The target is a cytoplasmic protein from Enterobacterales, possibly a single domain of it.

Target sequence: MTTHNTVPEYYNLESVYDERINPLMQQIIAICREHYMPMVASFAYENCEEKGHCYCTTALTFEGRHIKEFAEATSVIRGDPLFSAFTVMAGVKGQ

Starting antibody Fv, with heavy (HC) and light (LC) chains each numbered sequentially: VH: EVQLQQSGAELVRPGASVKLSCTASGFDITYFEMHWVKQRPEQGLEWIGRINPGRGSARYAPKFQDKATITADTSSNTAYLQLSSLTSEDTAVYYCTRLDYYDADYDDYWGQGTTLTVSS VL: DIQMTQTTSSLSASLGDRVTISCRASQDIYSVLNWYQQKPDGTVKLLIYYAKMLQSGVPSRFSGSGSGTDYSLTISNLEQEDIATYFCQQTLRFPFTFGGGTKLEIK

This is the structural model for those sequences.
Amino acid sequence: MTTHNTVPEYYNLESVYDERINPLMQQIIAICREHYMPMVASFAYENCEEKGHCYCTTALTFEGRHIKEFAEATSVIRGDPLFSAFTVMAGVKGQ
Amino acid sequence: EVQLQQSGAELVRPGASVKLSCTASGFDITYFEMHWVKQRPEQGLEWIGRINPGRGSARYAPKFQDKATITADTSSNTAYLQLSSLTSEDTAVYYCTRLDYYDADYDDYWGQGTTLTVSS
Amino acid sequence: DIQMTQTTSSLSASLGDRVTISCRASQDIYSVLNWYQQKPDGTVKLLIYYAKMLQSGVPSRFSGSGSGTDYSLTISNLEQEDIATYFCQQTLRFPFTFGGGTKLEIK
């Protein structure tokens, strides 16, 4: 008989993101920036009954290396009415 | 253009509380972390904490956990730093910043600073 | 907490000199380190991010180096406008701590 473990639908993993994921992401971003490698990553670090999902979404793009699918994926994620303060910037610095 | 406009200088009594403000223009603070930094003469820069205004979650350096409260009002695009039980050790210049440490092209934006003087 | 140490609190140098300011972290910060310049009027400006990346608009006489726990800011061909206090900051883990600062003076 196979046992099955069900994870809770609602959760808050912001501390796990801040303490364990973010340091790794900083290193990934540094490598991708050095080599001009476009990327997108998104982490659903919280699901709250009142506010829904929170995402931390990081995208990196470069002039001449824009990836349409990365922009579209980011736009789909931002369609959620609640999202992280770490929301993706379109890769042009100096707003 | 991005700007952070801080409230004016404050002169307050020991034991009182004060609430400093930082109003952003050129971006929506809902989608960015807002940070606060303290600078006393001879002490350099100290990171106080940050807030994620979209969630209202704040994080503090340990030495400020019983001193500082960071809040934000996304409707007015303003972050706040409240300091309680003021002593002479709280006399300092306080900066708000938007520190984009999670961005591939680091940008930071600093407010002009607010001078707080705690004097009897 | 990650402690950032700048053992030299002040440094005197002559115009045209090459100066190096050191910063040490209490643990590996994987080059996730900023260098700031604070002018005497209190203005703070980012010079270097990710330990070695020159911020847009910063003169090329500024450079950053290091890895692991040991980092340096080098100013070549020192100019009068470089009179300032220089701070390092790690942004790897909360709290985002600063070094104690190194005040640069022209003799």

All structures and outcomes here are predictions, and none comes from a binding measurement.

Round 1. What does HC Y31R do in CDR-H1, when the starting design has no reliable pose from which to read contacts?

Result: The modelled interface improves, and HC Arg31 enters the parent sequence. It lies near target Arg78, a like charge, so its contacts do not explain the gain.

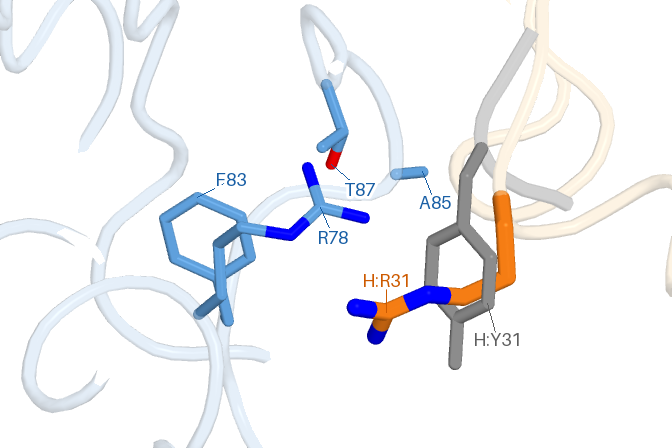
HC Y31R near target Arg78 and Phe83, with the old side chain gray, the new one orange and target residues blue. Dashes in these pictures mark polar contacts in a single prediction; the text follows the consensus of the predictions, so the two can differ.

Round 2. What follows from LC L92S in CDR-L3, where leucine rests against target Pro23?

Result: The modelled interface deteriorates sharply, leaving no dependable pose. Small, polar serine probably cannot cover the nonpolar proline ring.

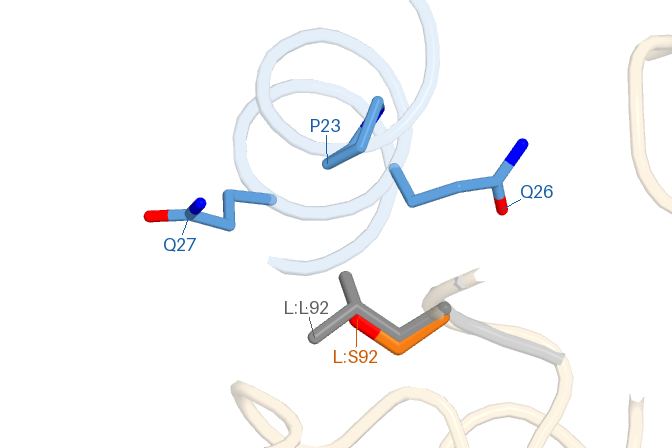
LC L92S beside target Pro23, Gln26 and Gln27.

Round 3. HC Asn52 in CDR-H2 grazes target Tyr45, and LC Met53 in CDR-L2 grazes target Arg33. What do HC N52L and LC M53N change?

Result: The modelled interface holds about level, and the parent sequence stays. The leucine brushes target Glu14 and Tyr45, while the asparagine brushes Arg33, so both contacts remain marginal.

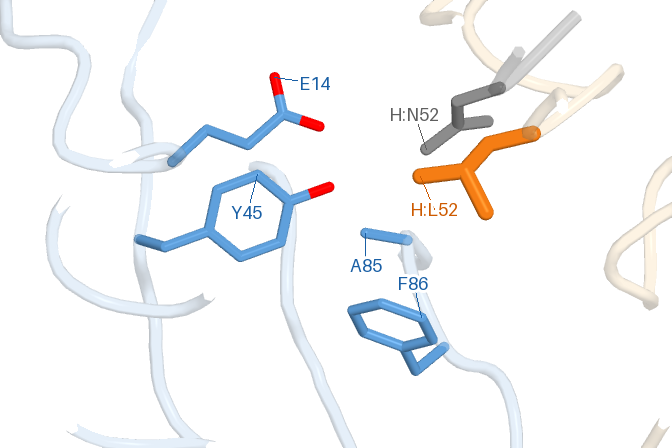
HC N52L near target Glu14 and Tyr45.

Round 4. HC Arg55 in CDR-H2 forms salt bridges with target Glu14 and Glu46 and packs against Glu46 and Cys54, while LC Thr91 skims target Gln26. How do HC R55W and LC T91Q fare?

Result: The modelled interface deteriorates greatly, and the pose becomes uncertain. Losing the salt bridges is a plausible cause, though either replacement could contribute.

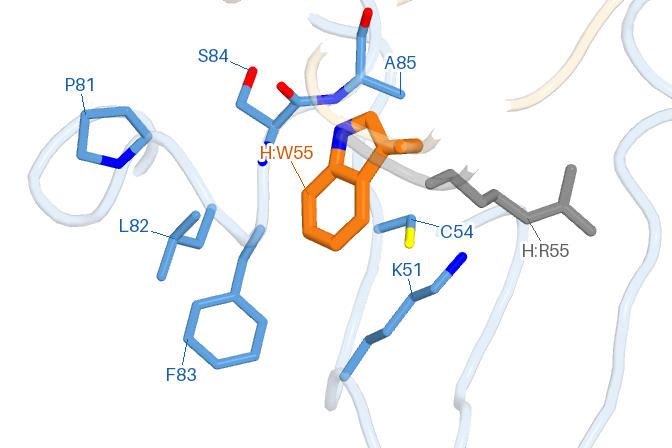
HC R55W near target Lys51, Cys54 and Phe83.

Round 5. What happens when HC R55K replaces that same arginine and LC Y30Q replaces a CDR-L1 tyrosine lying against target Gln27?

Result: No reliable pose emerges, and the modelled interface deteriorates severely. Lysine keeps the charge but lacks arginine's broad hydrogen-bonding group, and glutamine lacks tyrosine's ring. Either loss may matter.

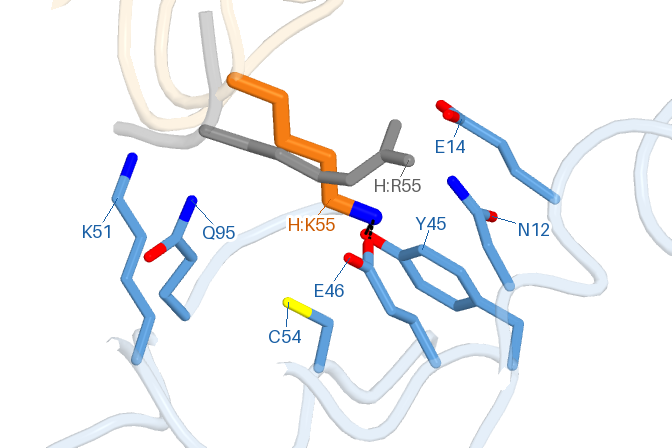
HC R55K near target Glu14, Glu46 and Cys54.

Round 6. What does HC N52K do in place of the asparagine that grazes target Tyr45?

Result: The modelled interface improves greatly, and HC Lys52 joins the parent sequence. It forms a salt bridge with target Glu14. HC Arg55 gains packing against target Lys51 and hydrogen bonds to the backbone of Lys51 and His53, although HC Arg59 stops packing against Glu19. The added charge seems to anchor CDR-H2 on this acidic patch.

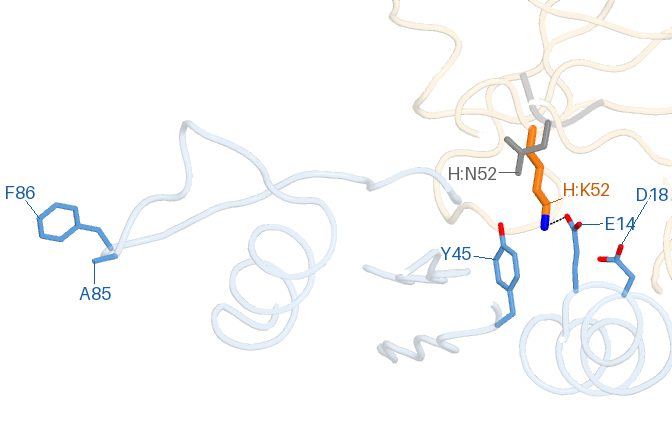
HC N52K beside target Glu14, Asp18 and Tyr45.

Round 7. HC Arg31 lightly touches target Arg78, Lys93 and Gln95; HC Tyr102 in CDR-H3 skims Gln26, Ile29, Thr58 and Leu60; LC Leu92 covers Pro23. What comes of HC R31Y, HC Y102F and LC L92Y?

Result: The modelled interface deteriorates, and the pose shifts. The new rings pack against target Arg78, the Tyr17/Asn22/Cys56 patch and Pro23, respectively. However, HC Arg59 loses its salt bridge to Asp18, LC Tyr50 loses its hydrogen bond to Gln26, and HC Glu33 approaches the like-charged Asp18. These costs may outweigh the new packing.

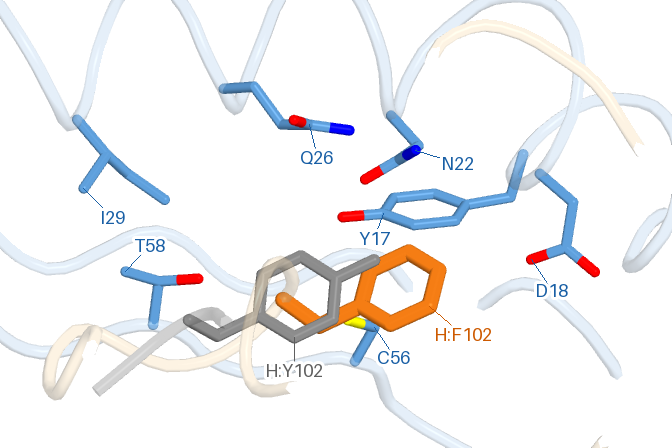
HC Y102F among target Tyr17, Asn22 and Cys56.

Round 8. What is the effect of LC Y30F, where tyrosine lies against target Gln27?

Result: The modelled interface is essentially unchanged, and the parent sequence keeps tyrosine. Phenylalanine makes the same contact, suggesting that the hydroxyl adds little.

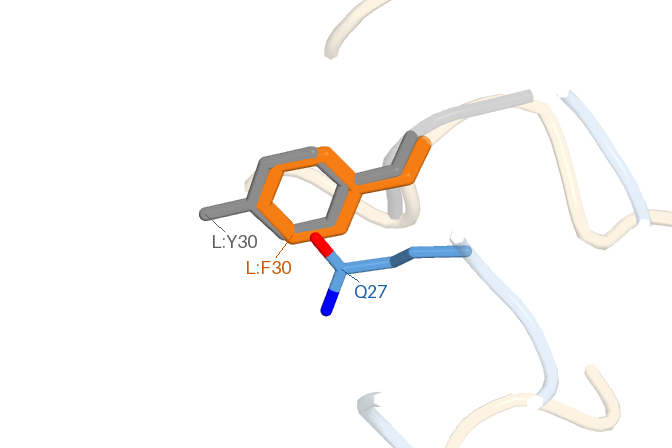
LC Y30F beside target Gln27.

Round 9. HC Arg55 now pairs with target Glu46, bonds to the backbone from Lys51 to His53, and packs against Lys51 and Cys54. HC Tyr102 and LC Met53 make the light contacts described earlier. How do HC R55M, HC Y102L and LC M53Y fare?

Result: The pose moves and the modelled interface deteriorates. The methionine packs against target Lys51, Cys54 and Ala85, with one backbone hydrogen bond to Lys51. The leucine meets Gln26, the tyrosine brushes Arg33 and Glu34, and HC Asp103 loses its backbone bond to Arg33. The missing arginine network is a likely, but unisolated, cause.

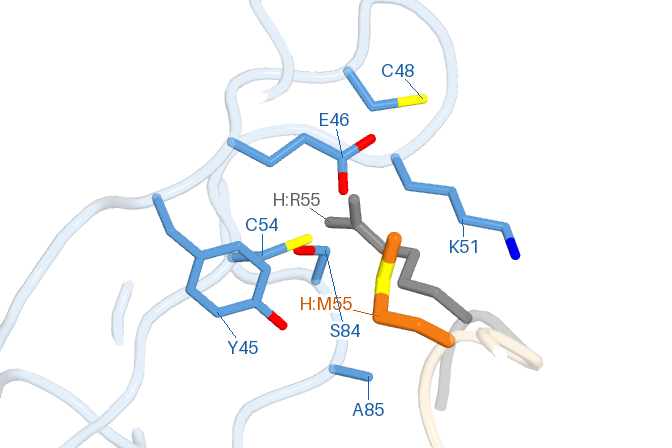
HC R55M near target Glu46, Lys51 and Cys54.

Round 10. What does HC R55N alone do at that arginine's site among target Glu46, Lys51 and Cys54?

Result: The modelled interface deteriorates. Asparagine only grazes target Glu14, Tyr45, Glu46 and Cys54, and HC Asp103 again loses its bond to Arg33. A short, neutral side chain apparently cannot stand in for arginine's reach and charge.

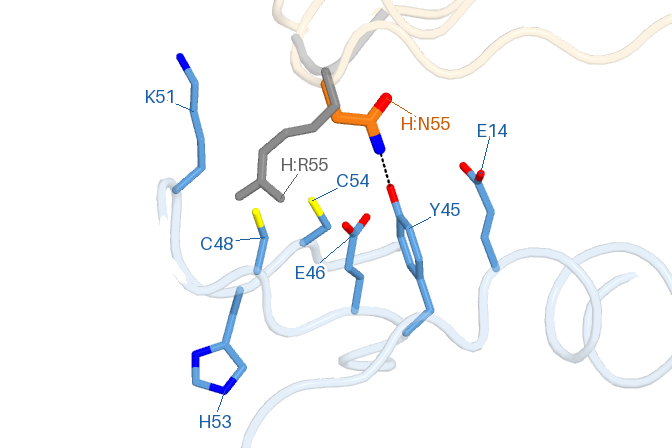
HC R55N near target Glu46, Lys51 and Cys54.

Round 11. HC Lys52 and HC Asp107 form salt bridges with target Glu14 and Lys93, respectively, and LC Tyr30 rests on Gln27. What follows from HC K52S, HC D107T and LC Y30R?

Result: A steep deterioration of the modelled interface leaves no trustworthy pose. Two charge pairs and an aromatic contact go at once, so their shares cannot be separated.

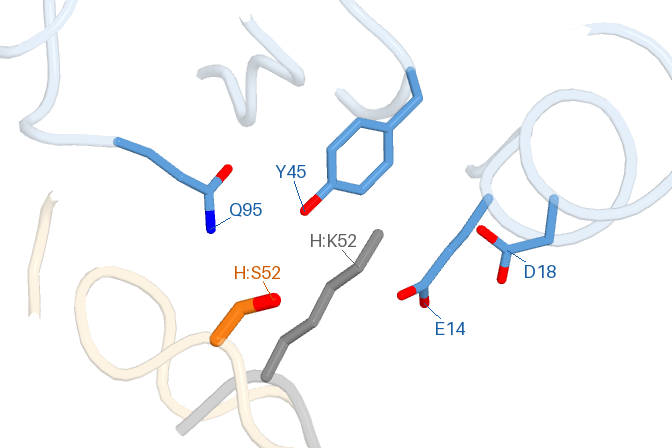
HC K52S near target Glu14 and Asp18.

Round 12. What about HC K52L alone, replacing the lysine paired with target Glu14?

Result: The modelled interface deteriorates heavily, with no settled pose. Leucine cannot form the salt bridge. It roughly matched asparagine in round 3, so the drop probably reflects lysine's advantage over both, although that does not explain why the pose is lost here.

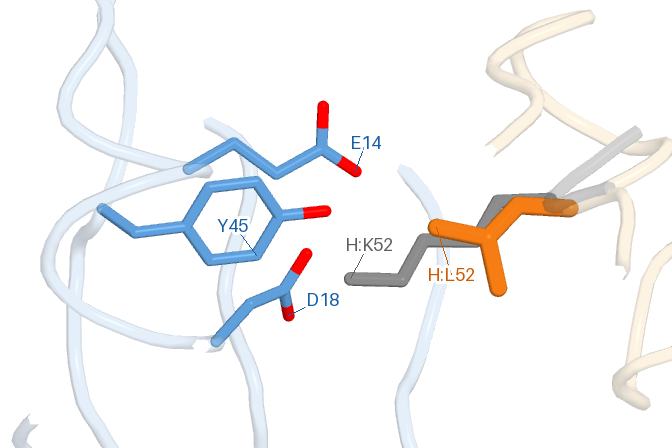
HC K52L near target Glu14, Asp18 and Tyr45.

Round 13. In CDR-H3, HC Leu99 has no stable target contact and the HC Tyr101 backbone bonds to target Gln26. In CDR-L3, LC Phe94 lies against target Asp18. What do HC L99Y, HC Y101P and LC F94Y bring?

Result: The modelled interface improves, and all three replacements pass into the parent sequence. HC Tyr99 brushes target Gln26, the HC Pro101 backbone bonds to Arg33, and LC Tyr94 keeps the Asp18 contact. Proline may stiffen the loop helpfully, but no replacement is tested alone.

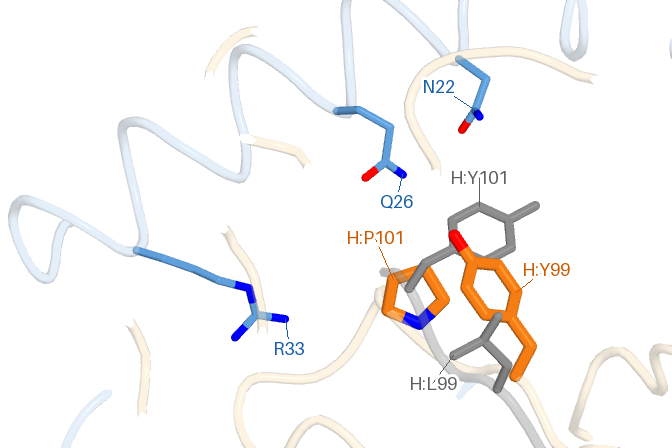
HC Y101P and HC L99Y near target Asn22, Gln26 and Arg33.

Round 14. HC Arg31 skims target Arg78, Val92 and Lys93, HC Lys52 pairs with both Glu14 and Asp18, and LC Leu92 covers Pro23. How do HC R31Y, HC K52L and LC L92Y fare?

Result: The modelled interface deteriorates drastically, and no pose is reliable. Given round 12, losing the lysine could suffice to explain this.

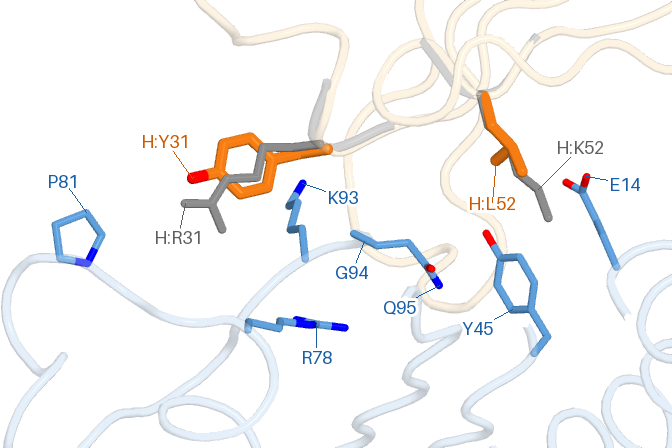
HC R31Y and HC K52L, laid onto the earlier design's pose, near target Arg78 and Glu14.

Round 15. HC Glu33 in CDR-H1 has no lasting target contact, and the HC Ala104 backbone in CDR-H3 bonds to target Arg33. What do HC E33Q and HC A104S do?

Result: The modelled interface improves, and both replacements are kept. The serine packs against target Thr61 and hydrogen-bonds to its backbone, while HC Lys52 gains packing against Glu14. The glutamine makes no steady contact, but removing a negative charge near the acidic patch may help.

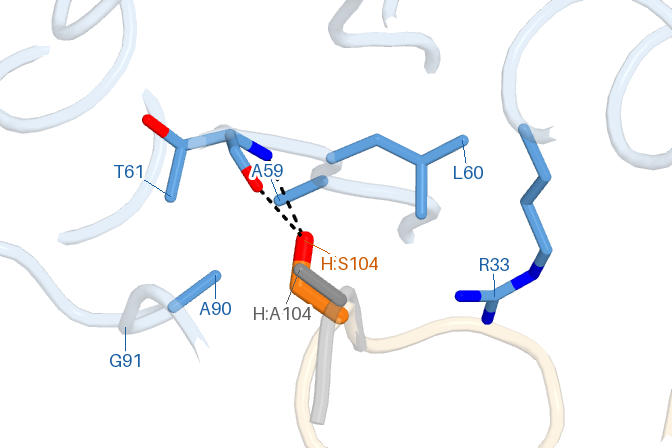
HC A104S near target Arg33, Leu60 and Thr61.

The round 15 design is the best overall, with a confidently modelled interface far improved over the start. It carries HC Y31R, E33Q, N52K, L99Y, Y101P and A104S, plus LC F94Y.

Final sequence: VH: EVQLQQSGAELVRPGASVKLSCTASGFDITRFQMHWVKQRPEQGLEWIGRIKPGRGSARYAPKFQDKATITADTSSNTAYLQLSSLTSEDTAVYYCTRYDPYDSDYDDYWGQGTTLTVSS VL: DIQMTQTTSSLSASLGDRVTISCRASQDIYSVLNWYQQKPDGTVKLLIYYAKMLQSGVPSRFSGSGSGTDYSLTISNLEQEDIATYFCQQTLRYPFTFGGGTKLEIK

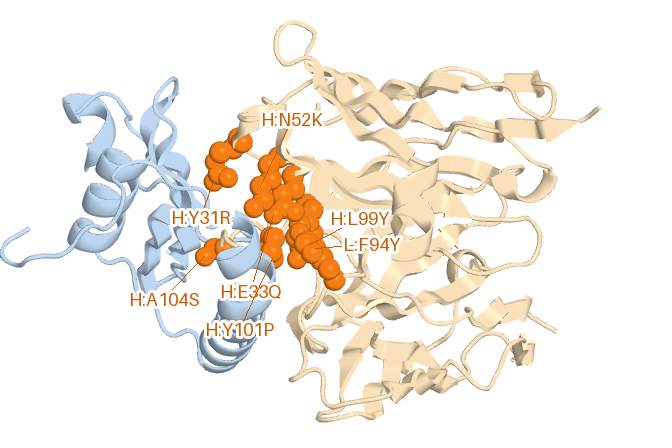
The final complex, with the target pale blue, the binder pale orange and side chains that differ from the start as orange spheres.

For this target, the predictions favor long, positive side chains in CDR-H2. HC Arg50, Lys52 and Arg59 meet the acidic patch of target Glu14, Asp18 and Glu19, while HC Arg55 pairs with Glu46 and bonds to the nearby backbone. Single replacements support HC Lys52 and Arg55 most directly.

In CDR-H3, the models favor backbone bonds from HC Pro101 and Asp103 to target Arg33, HC Tyr102 bonding to Asn22 and packing against Ile29, Cys56 and Thr58, and a small hydroxyl side chain at HC 104 for Thr61.

The light chain covers the target helix with mostly nonpolar and aromatic groups: LC Leu92 on Pro23, a ring at LC 30 on Gln27, and LC Tyr49 and Tyr50 around Arg33. The predictions argue against neutral residues at HC 52 or 55, serine at LC 92, and, less certainly, extra aromatic packing that comes at the expense of salt bridges.